# Fitting a nanobody to a PhoD-like phosphatase domain

Exposed β-strands pose a mixed chemical problem: their backbone needs hydrogen-bond partners, while greasy and charged side chains sit close together. This site, on a PhoD-like phosphatase metallophosphatase domain-containing protein from leotiomyceta, presented methionine, isoleucine and aromatic rings among acidic residues and flanking loops.

Target sequence: MQPFWNYHGNANPPSEYGVDKTYYTFRYQGVAFFVLDTRRYRSDNAMVDGPEKTMLGATQLAALKEWLTAESDWKVVVSSVPFTRNWRGPDSADSWSGFLWERDSILDIMKQNGGAVILSGDRHEHATTMFPAKAKGDKPVIEFSTSPLNQFYEPFDRFHKEIEETDVSIYSHPWGSSKFGKVTFDTSQAGRLLVHYDLVVDGVKVWEYDWEAQRY

Starting nanobody: EVQLVESGGGLVQPGGSLRLSCAASGSDFTILFTAWYRQAPGKGRELVAGINSKGLTNYADSVKGRFTISRDNAKNTLYLQMNSLRPEDTAVYYCAFILVDGDLGYAYVYWGQGTLVTVSS

Predicted complex (target, then binder):
């Protein structure tokens, strides 16, 4: 990541994991955020997927897993590439669909502990994906994937057309238009996190979705 | 446990119509999202149409203007009206309900067994 604006006076917090670390956490009004660095520490995209292939690197992965287990506030994981494997474009190996072993280990912890939501982007589309709970007592995880700019014309629908049952597509807006997603977190009721997602395309709200994050 | 019963599939000529139904029964639950997916021979499963808890719908581009999804919340029944059918619509159609068990507060996805739609000359 080359965040010129991150180093010249923007409001991004320093990393509590060290001055040389580019992943970090912060809190805002009862919600805790872990911002991933999916670029600096990863294995080669061409490496065969498996336990040795890592998106985050061992140190960041350990920090994330500890945070997911220990953090008592509602949790948001922020990723610059989508967690969903439903993206099948030419560069899909650059996203979490190229790192499925590690992705699934993270999702398993999120499902076991609950109280977590994923925000992601990078793919010139907007998608909402639910990762179903697989074991009794686990909680599903929702991902809201948004890209604020899409300047390329591509037939995006063919890249999201097929889904896996592990990654249930709720919504996909593949068109290259002026669009953004708005995510609202409501913690006003004790023991509940209500998440509201709005998709705005060309100045018009075209989709919305409500999710209640589960902690227990 | 929640059970989904699908019906309405069959053989139809190009240009014809079919209406699929999917009724959910069982324990108390709250519907979060319901959708039809389809899987053609040799292909992966794809979203055809969905409807969220507020009644907003979305459609695959290939079916827009031809298919209409609807849900009767009193009967917990999901419908897919398929008009102007084409040979490429041939697939096994699966309904899916994403719902919350009322007492446990957990969201699960339930899949129907699938119903075959064949569109042929």
């Amino acid at each position: 990541m080359q965040p010129f604006w991150n180093y010249h006076g923007n409001a991004n917090p320093p990393s509590e994991y060290g001055v040389d670390k580019t992943y970090y956490t912060f809190r805002y009004q009862g919600v805790a955020f872990f911002v991933l660095d999916t670029r600096r520490y990863r294995s080669d995209n061409a490496m065969v997927d498996g336990p040795e292939k890592t998106m985050l690197g061992a140190t960041q992965l350990a920090a994330l897993k500890e945070w997911l287990t220990a953090e008592s506030d509602w949790k948001v994981v922020v990723s610059s590439v989508p967690f969903t494997r439903n993206w099948r474009g030419p560069d899909s190996a650059d996203s979490w669909s190229g790192f499925l072993w590690e992705r699934d280990s993270i999702l398993d912890i999120m499902k076991q502990n609950g109280g977590a939501v994923i925000l992601s982007g990078d793919r010139h589309e907007h998608a909402t994906t639910m990762f179903p709970a697989k074991a009794k007592g686990d909680k599903p995880v929702i991902e809201f994937s948004t890209s604020p700019l899409n300047q390329f014309y591509e037939p995006f629908d063919r890249f999201h057309k097929e889904i896996e049952e592990t990654d249930v597509s709720i919504y996909s807006h593949p068109w290259g238009s002026s669009k953004f997603g708005k995510v609202t977190f409501d913690t006003s009721q004790a023991g509940r996190l209500l998440v509201h997602y709005d998709l705005v395309v060309d100045g018009v709200k075209v989709w919305e979705y409500d999710w209640e994050a589960q902690r227990y | 446990e929640v059970q989904l019963v699908e019906s309405g599939g069959g053989l139809v000529q190009p240009g014809g119509s079919l209406r699929l139904s999917c009724a959910a029964s069982g324990s108390d639950f709250t519907i979060l999202f319901t959708a039809w997916y389809r899987q053609a021979p040799g292909k992966g499963r794809e979203l055809v149409a969905g409807i969220n808890s507020k009644g907003l719908t979305n459609y695959a581009d290939s079916v827009k203007g031809r298919f209409t999804i609807s849900r009767d919340n009193a009967k917990n029944t999901l419908y897919l009206q398929m008009n102007s059918l084409r040979p490429e619509d041939t697939a096994v159609y699966y309904c899916a309900f994403i719902l919350v068990d009322g007492d446990l507060g957990y969201a699960y996805v339930y899949w129907g067994q699938g119903t075959l739609v064949t569109v042929s000359s």

Numbering runs sequentially along each chain rather than by an antibody scheme. Every structure and outcome here reflects a computed view of the interface, and none was measured in a laboratory.

Initially, the binder's CDR2 loop lay against target Trp207 and Glu208, CDR1 and CDR3 met at target Ile170, and the framework reached target Ile163 and Glu165. Each design was made from, and compared with, the best so far, called the incumbent.

## Lys54→Glu + Leu56→Asn + Tyr108→Trp

In CDR2, Lys54 formed salt bridges with target Glu208 and Asp210, and Leu56 rested on target Trp207 and Glu208. In CDR3, Tyr108 grazed target Ala133 and Gly137. Together, these mutations were predicted to weaken binding greatly. No reliable pose emerged. Placing an acid among acids and removing a hydrophobic contact were both plausible causes.

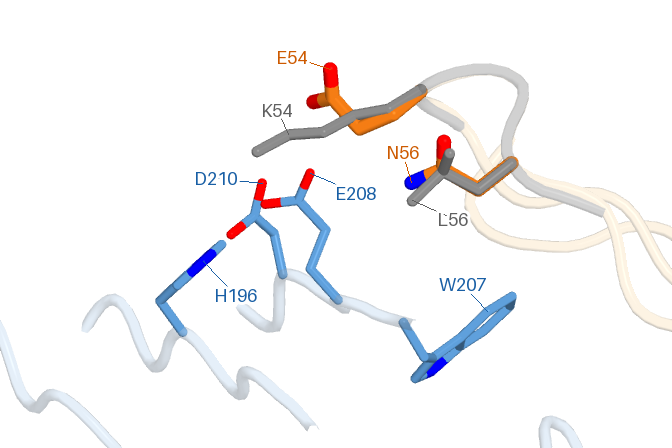
Lys54→Glu + Leu56→Asn overlaid on the earlier pose, with old side chains gray, new ones orange, and target residues including Trp207, Glu208 and Asp210 blue. Only one of the repeated predictions is pictured each time, with dashes for its possible hydrogen bonds; the description keeps to bonds found in a majority of the models.

## Ile98→Thr

Ile98 in CDR3 sat against target Met130 and Ile170. All told, the threonine variant was expected to bind far more weakly, and its position on the target was uncertain. Threonine keeps isoleucine's branching but is smaller and carries a hydroxyl, probably a poor match for two nonpolar partners.

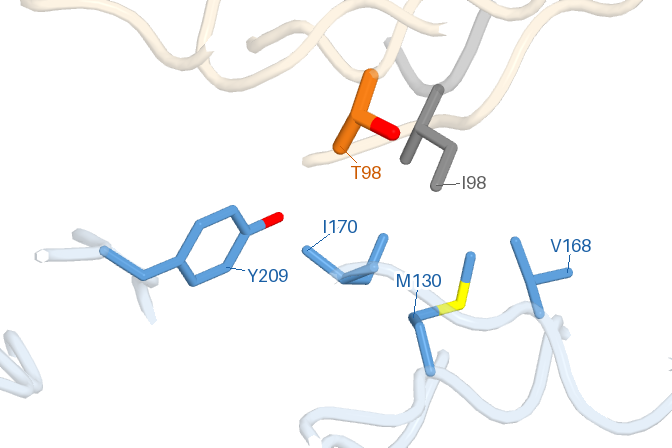
Ile98→Thr beside target Met130, Val168, Ile170 and Tyr209.

## Tyr106→Arg

Tyr106 in CDR3 contacted target Gly137, Lys139 and Tyr216, hydrogen-bonding to the backbone of the last. The computed binding verdict for arginine was much worse. No pose could be trusted, though losing the ring or bringing positive charge near the target's lysine may have mattered.

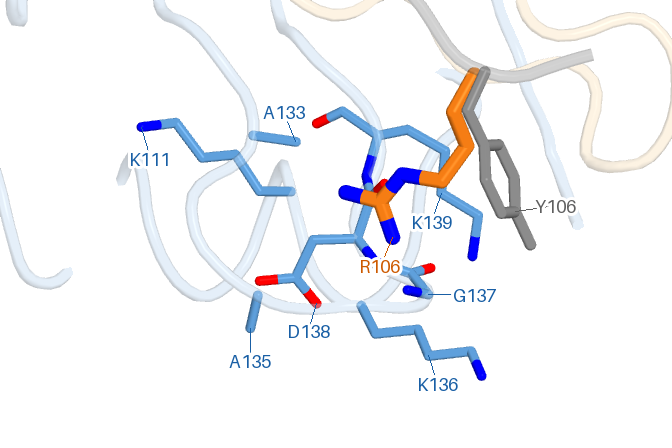
Tyr106→Arg overlaid on the earlier pose near target Lys136, Gly137, Asp138 and Lys139.

## Leu32→Thr + Thr57→Trp + Gly105→Ser

These residues, one from each CDR, only brushed the target: Leu32 at its Tyr209 and Trp211, Thr57 at its Trp207, and Gly105 at its Gln214. This form was predicted to grip less tightly. It had no dependable placement, and the faint original contacts did not explain the loss.

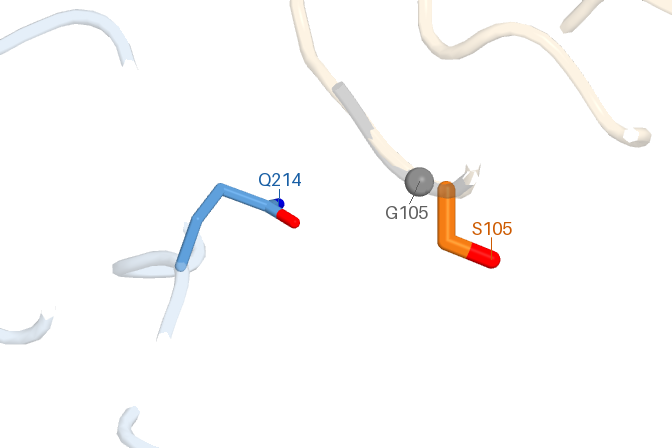
Gly105→Ser beside target Gln214.

## Asn58→Phe + Gly105→Ile + Ala107→Tyr

Asn58 in CDR2 hydrogen-bonded to the backbone of target Ile170 and leaned on target Tyr171 and Trp207. Gly105 skimmed target Gln214, and Ala107 touched target Pro140. The prediction flagged this design as probably far looser than the incumbent. Its contacts were unresolved, but a phenylalanine side chain cannot keep that hydrogen bond, and enlarging two small residues may have crowded CDR3.

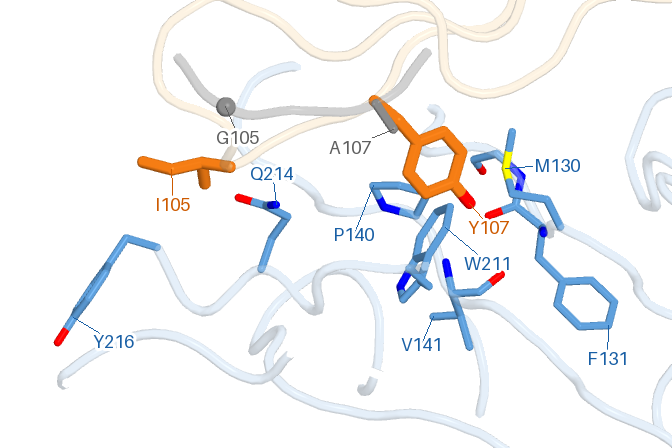
Gly105→Ile + Ala107→Tyr overlaid on the earlier pose near target Pro140, Trp211 and Gln214.

## Lys54→His + Tyr106→Glu

Lys54 still paired with target Glu208 and Asp210, while Tyr106 lay against target Gly137, Lys139 and Tyr216. These mutations weakened predicted binding and left the pose in doubt. Histidine is mostly uncharged at neutral pH, so it probably replaced lysine poorly, although the lost tyrosine could also have contributed.

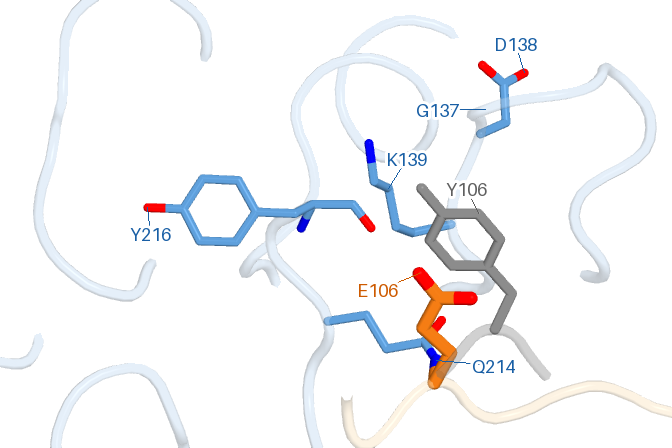
Tyr106→Glu beside target Gly137, Asp138, Lys139 and Tyr216.

## Lys54→Asn + Gly105→Arg + Tyr106→Leu

The same lysine and tyrosine changed alongside Gly105, which lay at the edge of target Gln214. Overall, the variant was modelled as binding much more weakly, with no credible pose. Lost salt bridges, a lost ring and reduced loop flexibility were all possible reasons that this design could not separate.

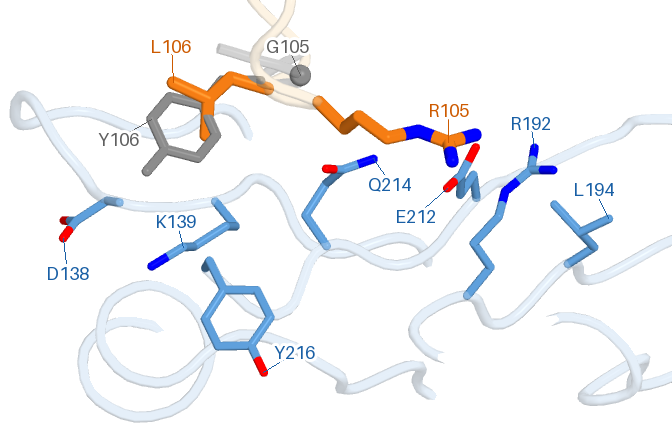
Gly105→Arg + Tyr106→Leu overlaid on the earlier pose near target Lys139, Gln214 and Tyr216.

## Tyr108→Asn

Tyr108 made only glancing contact with target Ala133 and Gly137. The verdict on predicted binding was an improvement, and this design became the incumbent.

Asn108 hydrogen-bonded to the backbone of target Ala133, suggesting that a short amide suited this loop better than a large ring. Elsewhere, binder Arg45 gained packing against target Ile163 and binder Ala107 against target Trp211, while binder Asn52 lost contact with target Tyr209.

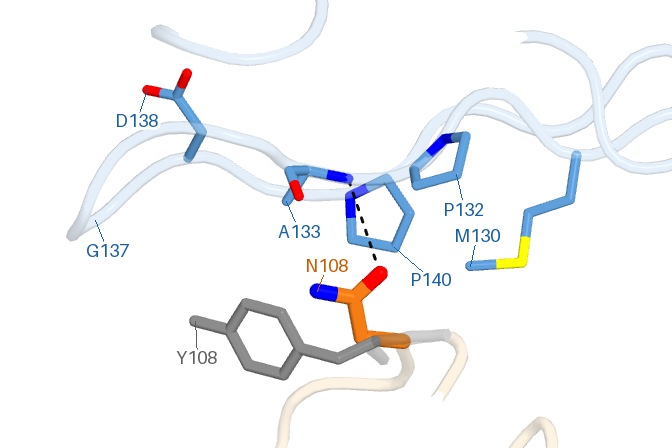
Tyr108→Asn beside target Pro132, Ala133 and Gly137.

## Leu32→Phe + Ile98→Val + Val109→Ile

Leu32 grazed target Tyr209 and Trp211, Ile98 spanned target Met130 and Ile170, and Val109 in CDR3 rested on target Met130 and Pro132. This form was expected to grip far less tightly and could not be placed reliably. All three residues stayed hydrophobic, so shape was the likelier problem.

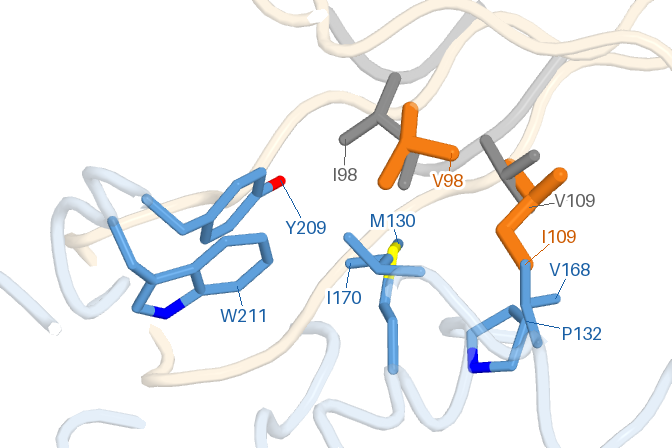
Ile98→Val + Val109→Ile overlaid on the earlier pose near target Met130, Pro132 and Ile170.

## Phe33→Leu

In the incumbent, Phe33 of CDR1 nestled against target Ile170, Trp207 and Tyr209. Leucine was flagged as probably looser in the prediction. It kept the first two partners but lost target Tyr209, and binder Lys54 lost its salt bridge to target Asp210. The smaller side chain apparently could not span the patch.

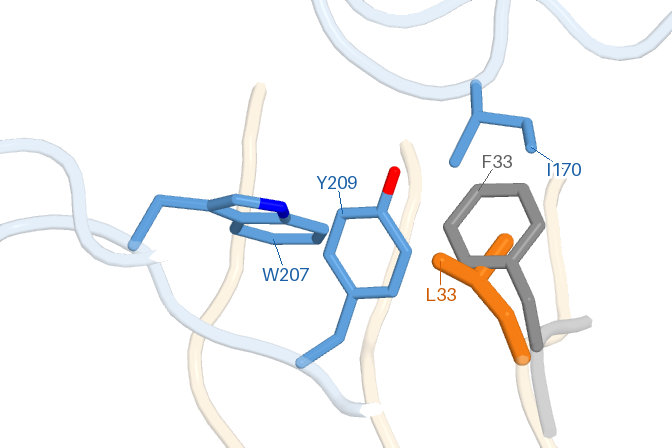
Phe33→Leu beside target Ile170, Trp207 and Tyr209.

## Ile98→Val

Ile98, lying against target Met130 and Ile170, was shortened by one carbon, this time with no other change. The mutation weakened computed binding. Val98 reached only target Met130, and binder Glu46 lost contact with target Lys161. Together with the threonine result, this suggested that both reach and nonpolar character mattered.

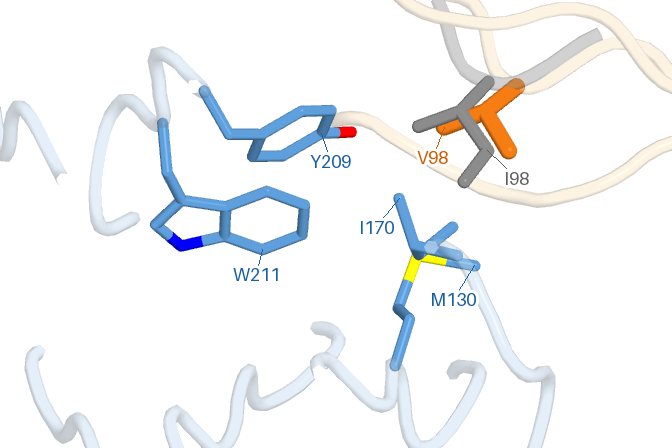
Ile98→Val beside target Met130 and Ile170.

## Phe33→Trp

Phe33, touching target Ile170, Trp207 and Tyr209, received a larger ring system. All told, the variant was predicted to bind more weakly. Binder Trp33 and Asn58 both lacked packing against target Trp207, and framework packing on target Ile163 and Lys161 disappeared. Since leucine also fell short, the patch seemed to prefer phenylalanine's particular size and shape.

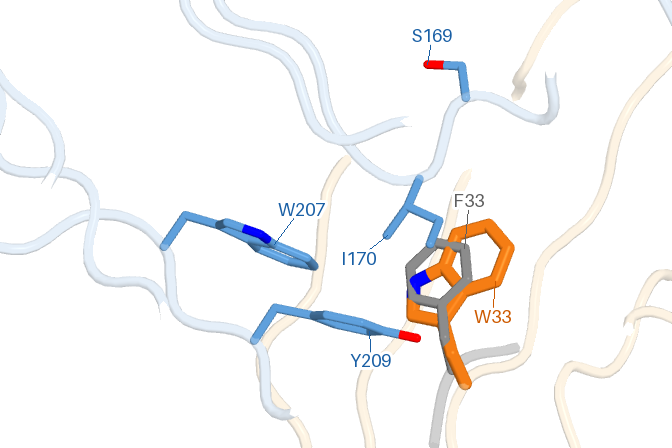
Phe33→Trp beside target Ser169, Ile170, Trp207 and Tyr209.

## Leu32→Tyr

Leu32 lay just within reach of target Tyr209 and Trp211. The modelled binding verdict was far worse, and no trustworthy pose remained. A rigid ring may have been hard to accommodate, consistent with the earlier design containing Phe32, but the contacts did not establish a cause.

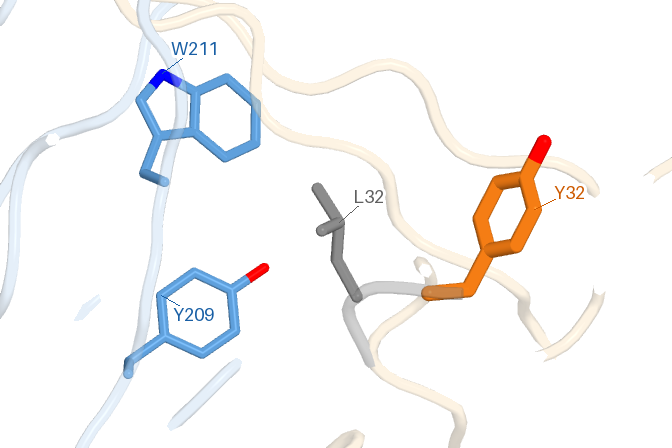
Leu32→Tyr overlaid on the earlier pose near target Tyr209 and Trp211.

## Ile98→Asp + Val109→Tyr

Ile98 and Val109 shared target Met130 and touched target Ile170 and Pro132, respectively. This form was predicted to hold the target much less tightly, and its placement was unresolved. Burying a carboxylate against nonpolar groups is costly, and tyrosine may have overfilled valine's space; either could have been responsible.

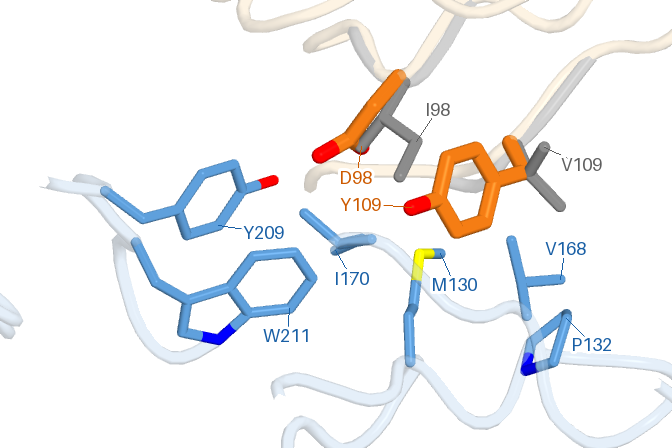
Ile98→Asp + Val109→Tyr overlaid on the earlier pose near target Met130, Pro132 and Ile170.

## Lys54→Asn + Asn108→Thr

Lys54 bridged target Glu208 and Asp210, and Asn108 bonded to the backbone of target Ala133. The computation flagged the pair as probably looser than the incumbent. Asn54 offered a hydrogen bond to target Glu208 in place of the salt bridges, while Thr108 lost the backbone bond and merely brushed target Met130. Both losses plausibly contributed.

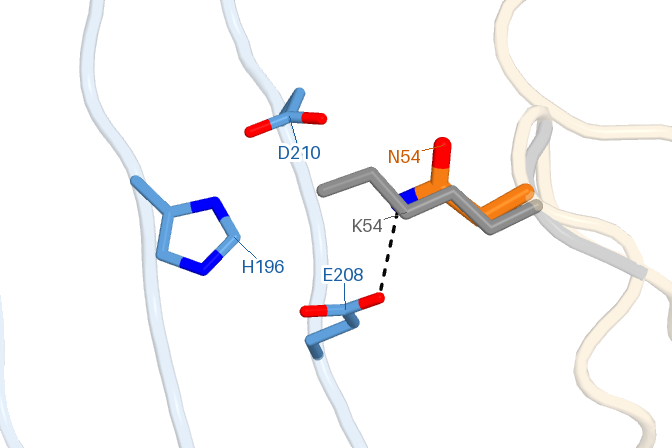
Lys54→Asn beside target His196, Glu208 and Asp210.

## Val100→Arg + Tyr106→Val

Val100 in CDR3 had no consistent target partner, and Tyr106 by now only skimmed target Gln214. These mutations were predicted to strengthen binding, and they joined Asn108 in the new incumbent.

Arg100 formed a salt bridge with target Glu212, and Val106 settled against target Lys139 and Pro140, although binder Glu46 lost contact with target Lys161. The gain could have come from the new charge pair, the compact packing or both.

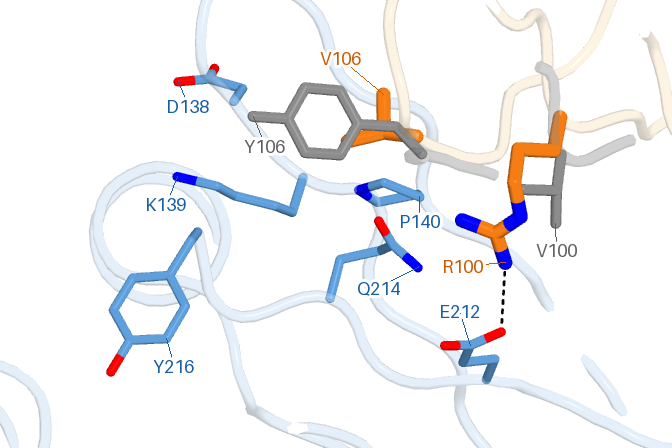
Val100→Arg + Tyr106→Val beside target Lys139, Pro140 and Glu212.

## Leu32→Arg + Lys54→Arg + Ala107→Glu

Leu32 grazed target Tyr209, Lys54 paired with target Glu208 and Asp210, and Ala107 rested on target Trp211. Altogether, the variant was expected to bind more strongly, and all three mutations were carried forward.

Arg32 lay against target Tyr209, perhaps because a long, flexible chain could fit where a ring could not. Arg54 preserved the salt bridges. Glu107 kept the contact with target Trp211 and used its own backbone to hydrogen-bond with target Gln214. Binder Arg100 also gained packing on that glutamine, while binder Val109 lost target Met130. No single mutation could be credited.

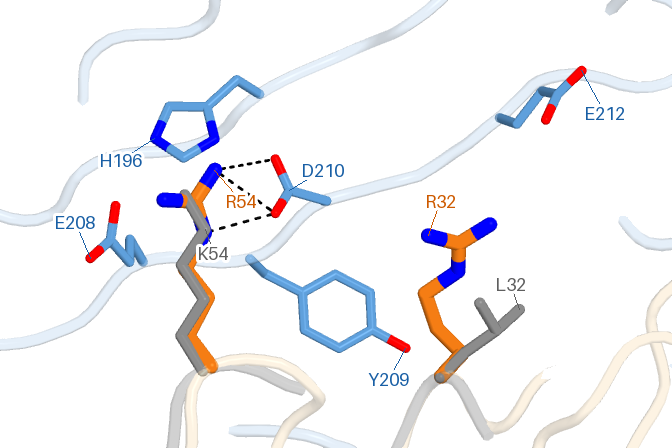
Leu32→Arg + Lys54→Arg beside target Glu208, Tyr209 and Asp210.

## Arg100→Asp

Arg100 lay along target Glu212 and Gln214, forming a salt bridge with the former. The predicted binding verdict was worse, so the incumbent stayed. Asp100 placed a negative charge near target Glu212, and the backbone of binder Glu107 lost its bond to target Gln214. Attraction had probably become repulsion.

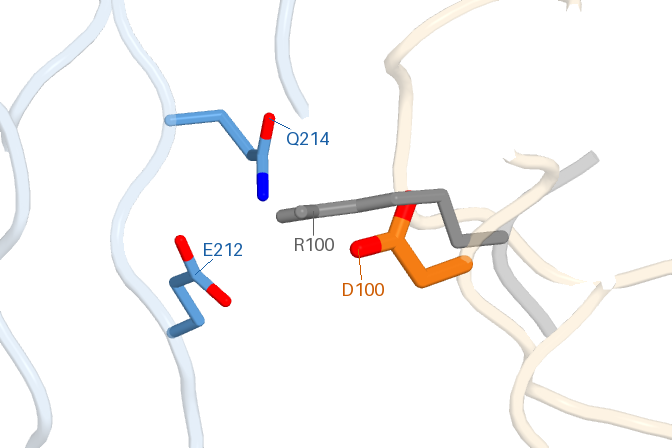
Arg100→Asp beside target Glu212 and Gln214.

## What the predictions favored

The best design carried Leu32→Arg + Lys54→Arg + Val100→Arg + Tyr106→Val + Ala107→Glu + Tyr108→Asn. It was predicted to bind far better than the starting nanobody, with a confidently modelled interface.

Final nanobody: EVQLVESGGGLVQPGGSLRLSCAASGSDFTIRFTAWYRQAPGKGRELVAGINSRGLTNYADSVKGRFTISRDNAKNTLYLQMNSLRPEDTAVYYCAFILRDGDLGVENVYWGQGTLVTVSS

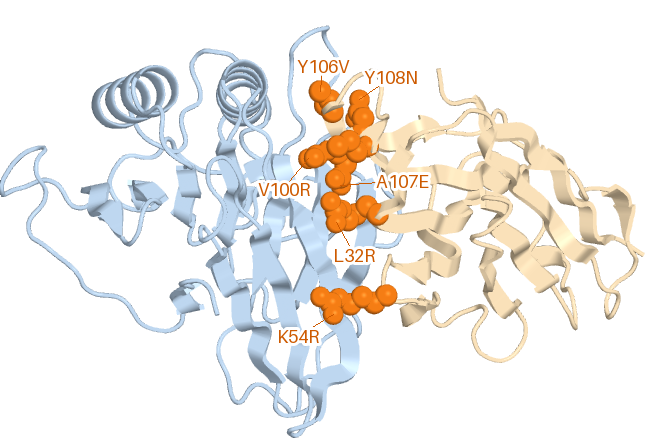
The final complex, with the target pale blue, the binder pale orange and the changed side chains as orange spheres.

At the center, the predictions favored closely fitted hydrophobic side chains: binder Phe33 against target Ile170, Trp207 and Tyr209, and binder Ile98 against target Met130 and Ile170. Around them, they favored positive charge at binder positions 54 and 100, facing target Glu208, Asp210 and Glu212, and a short amide at 108 for the backbone of target Ala133. Binder Arg32, Val106 and Glu107 were supported only in combinations.

Binder Tyr37, Arg45, Asn52 and Asn58 kept their hydrogen bonds to the target backbone, and Leu56 and Val109 supplied packing, though none was tested alone. The predictions argued against shrinking position 98 or making it polar, resizing Phe33, placing tyrosine at 32, and facing the target's acidic strand with acids.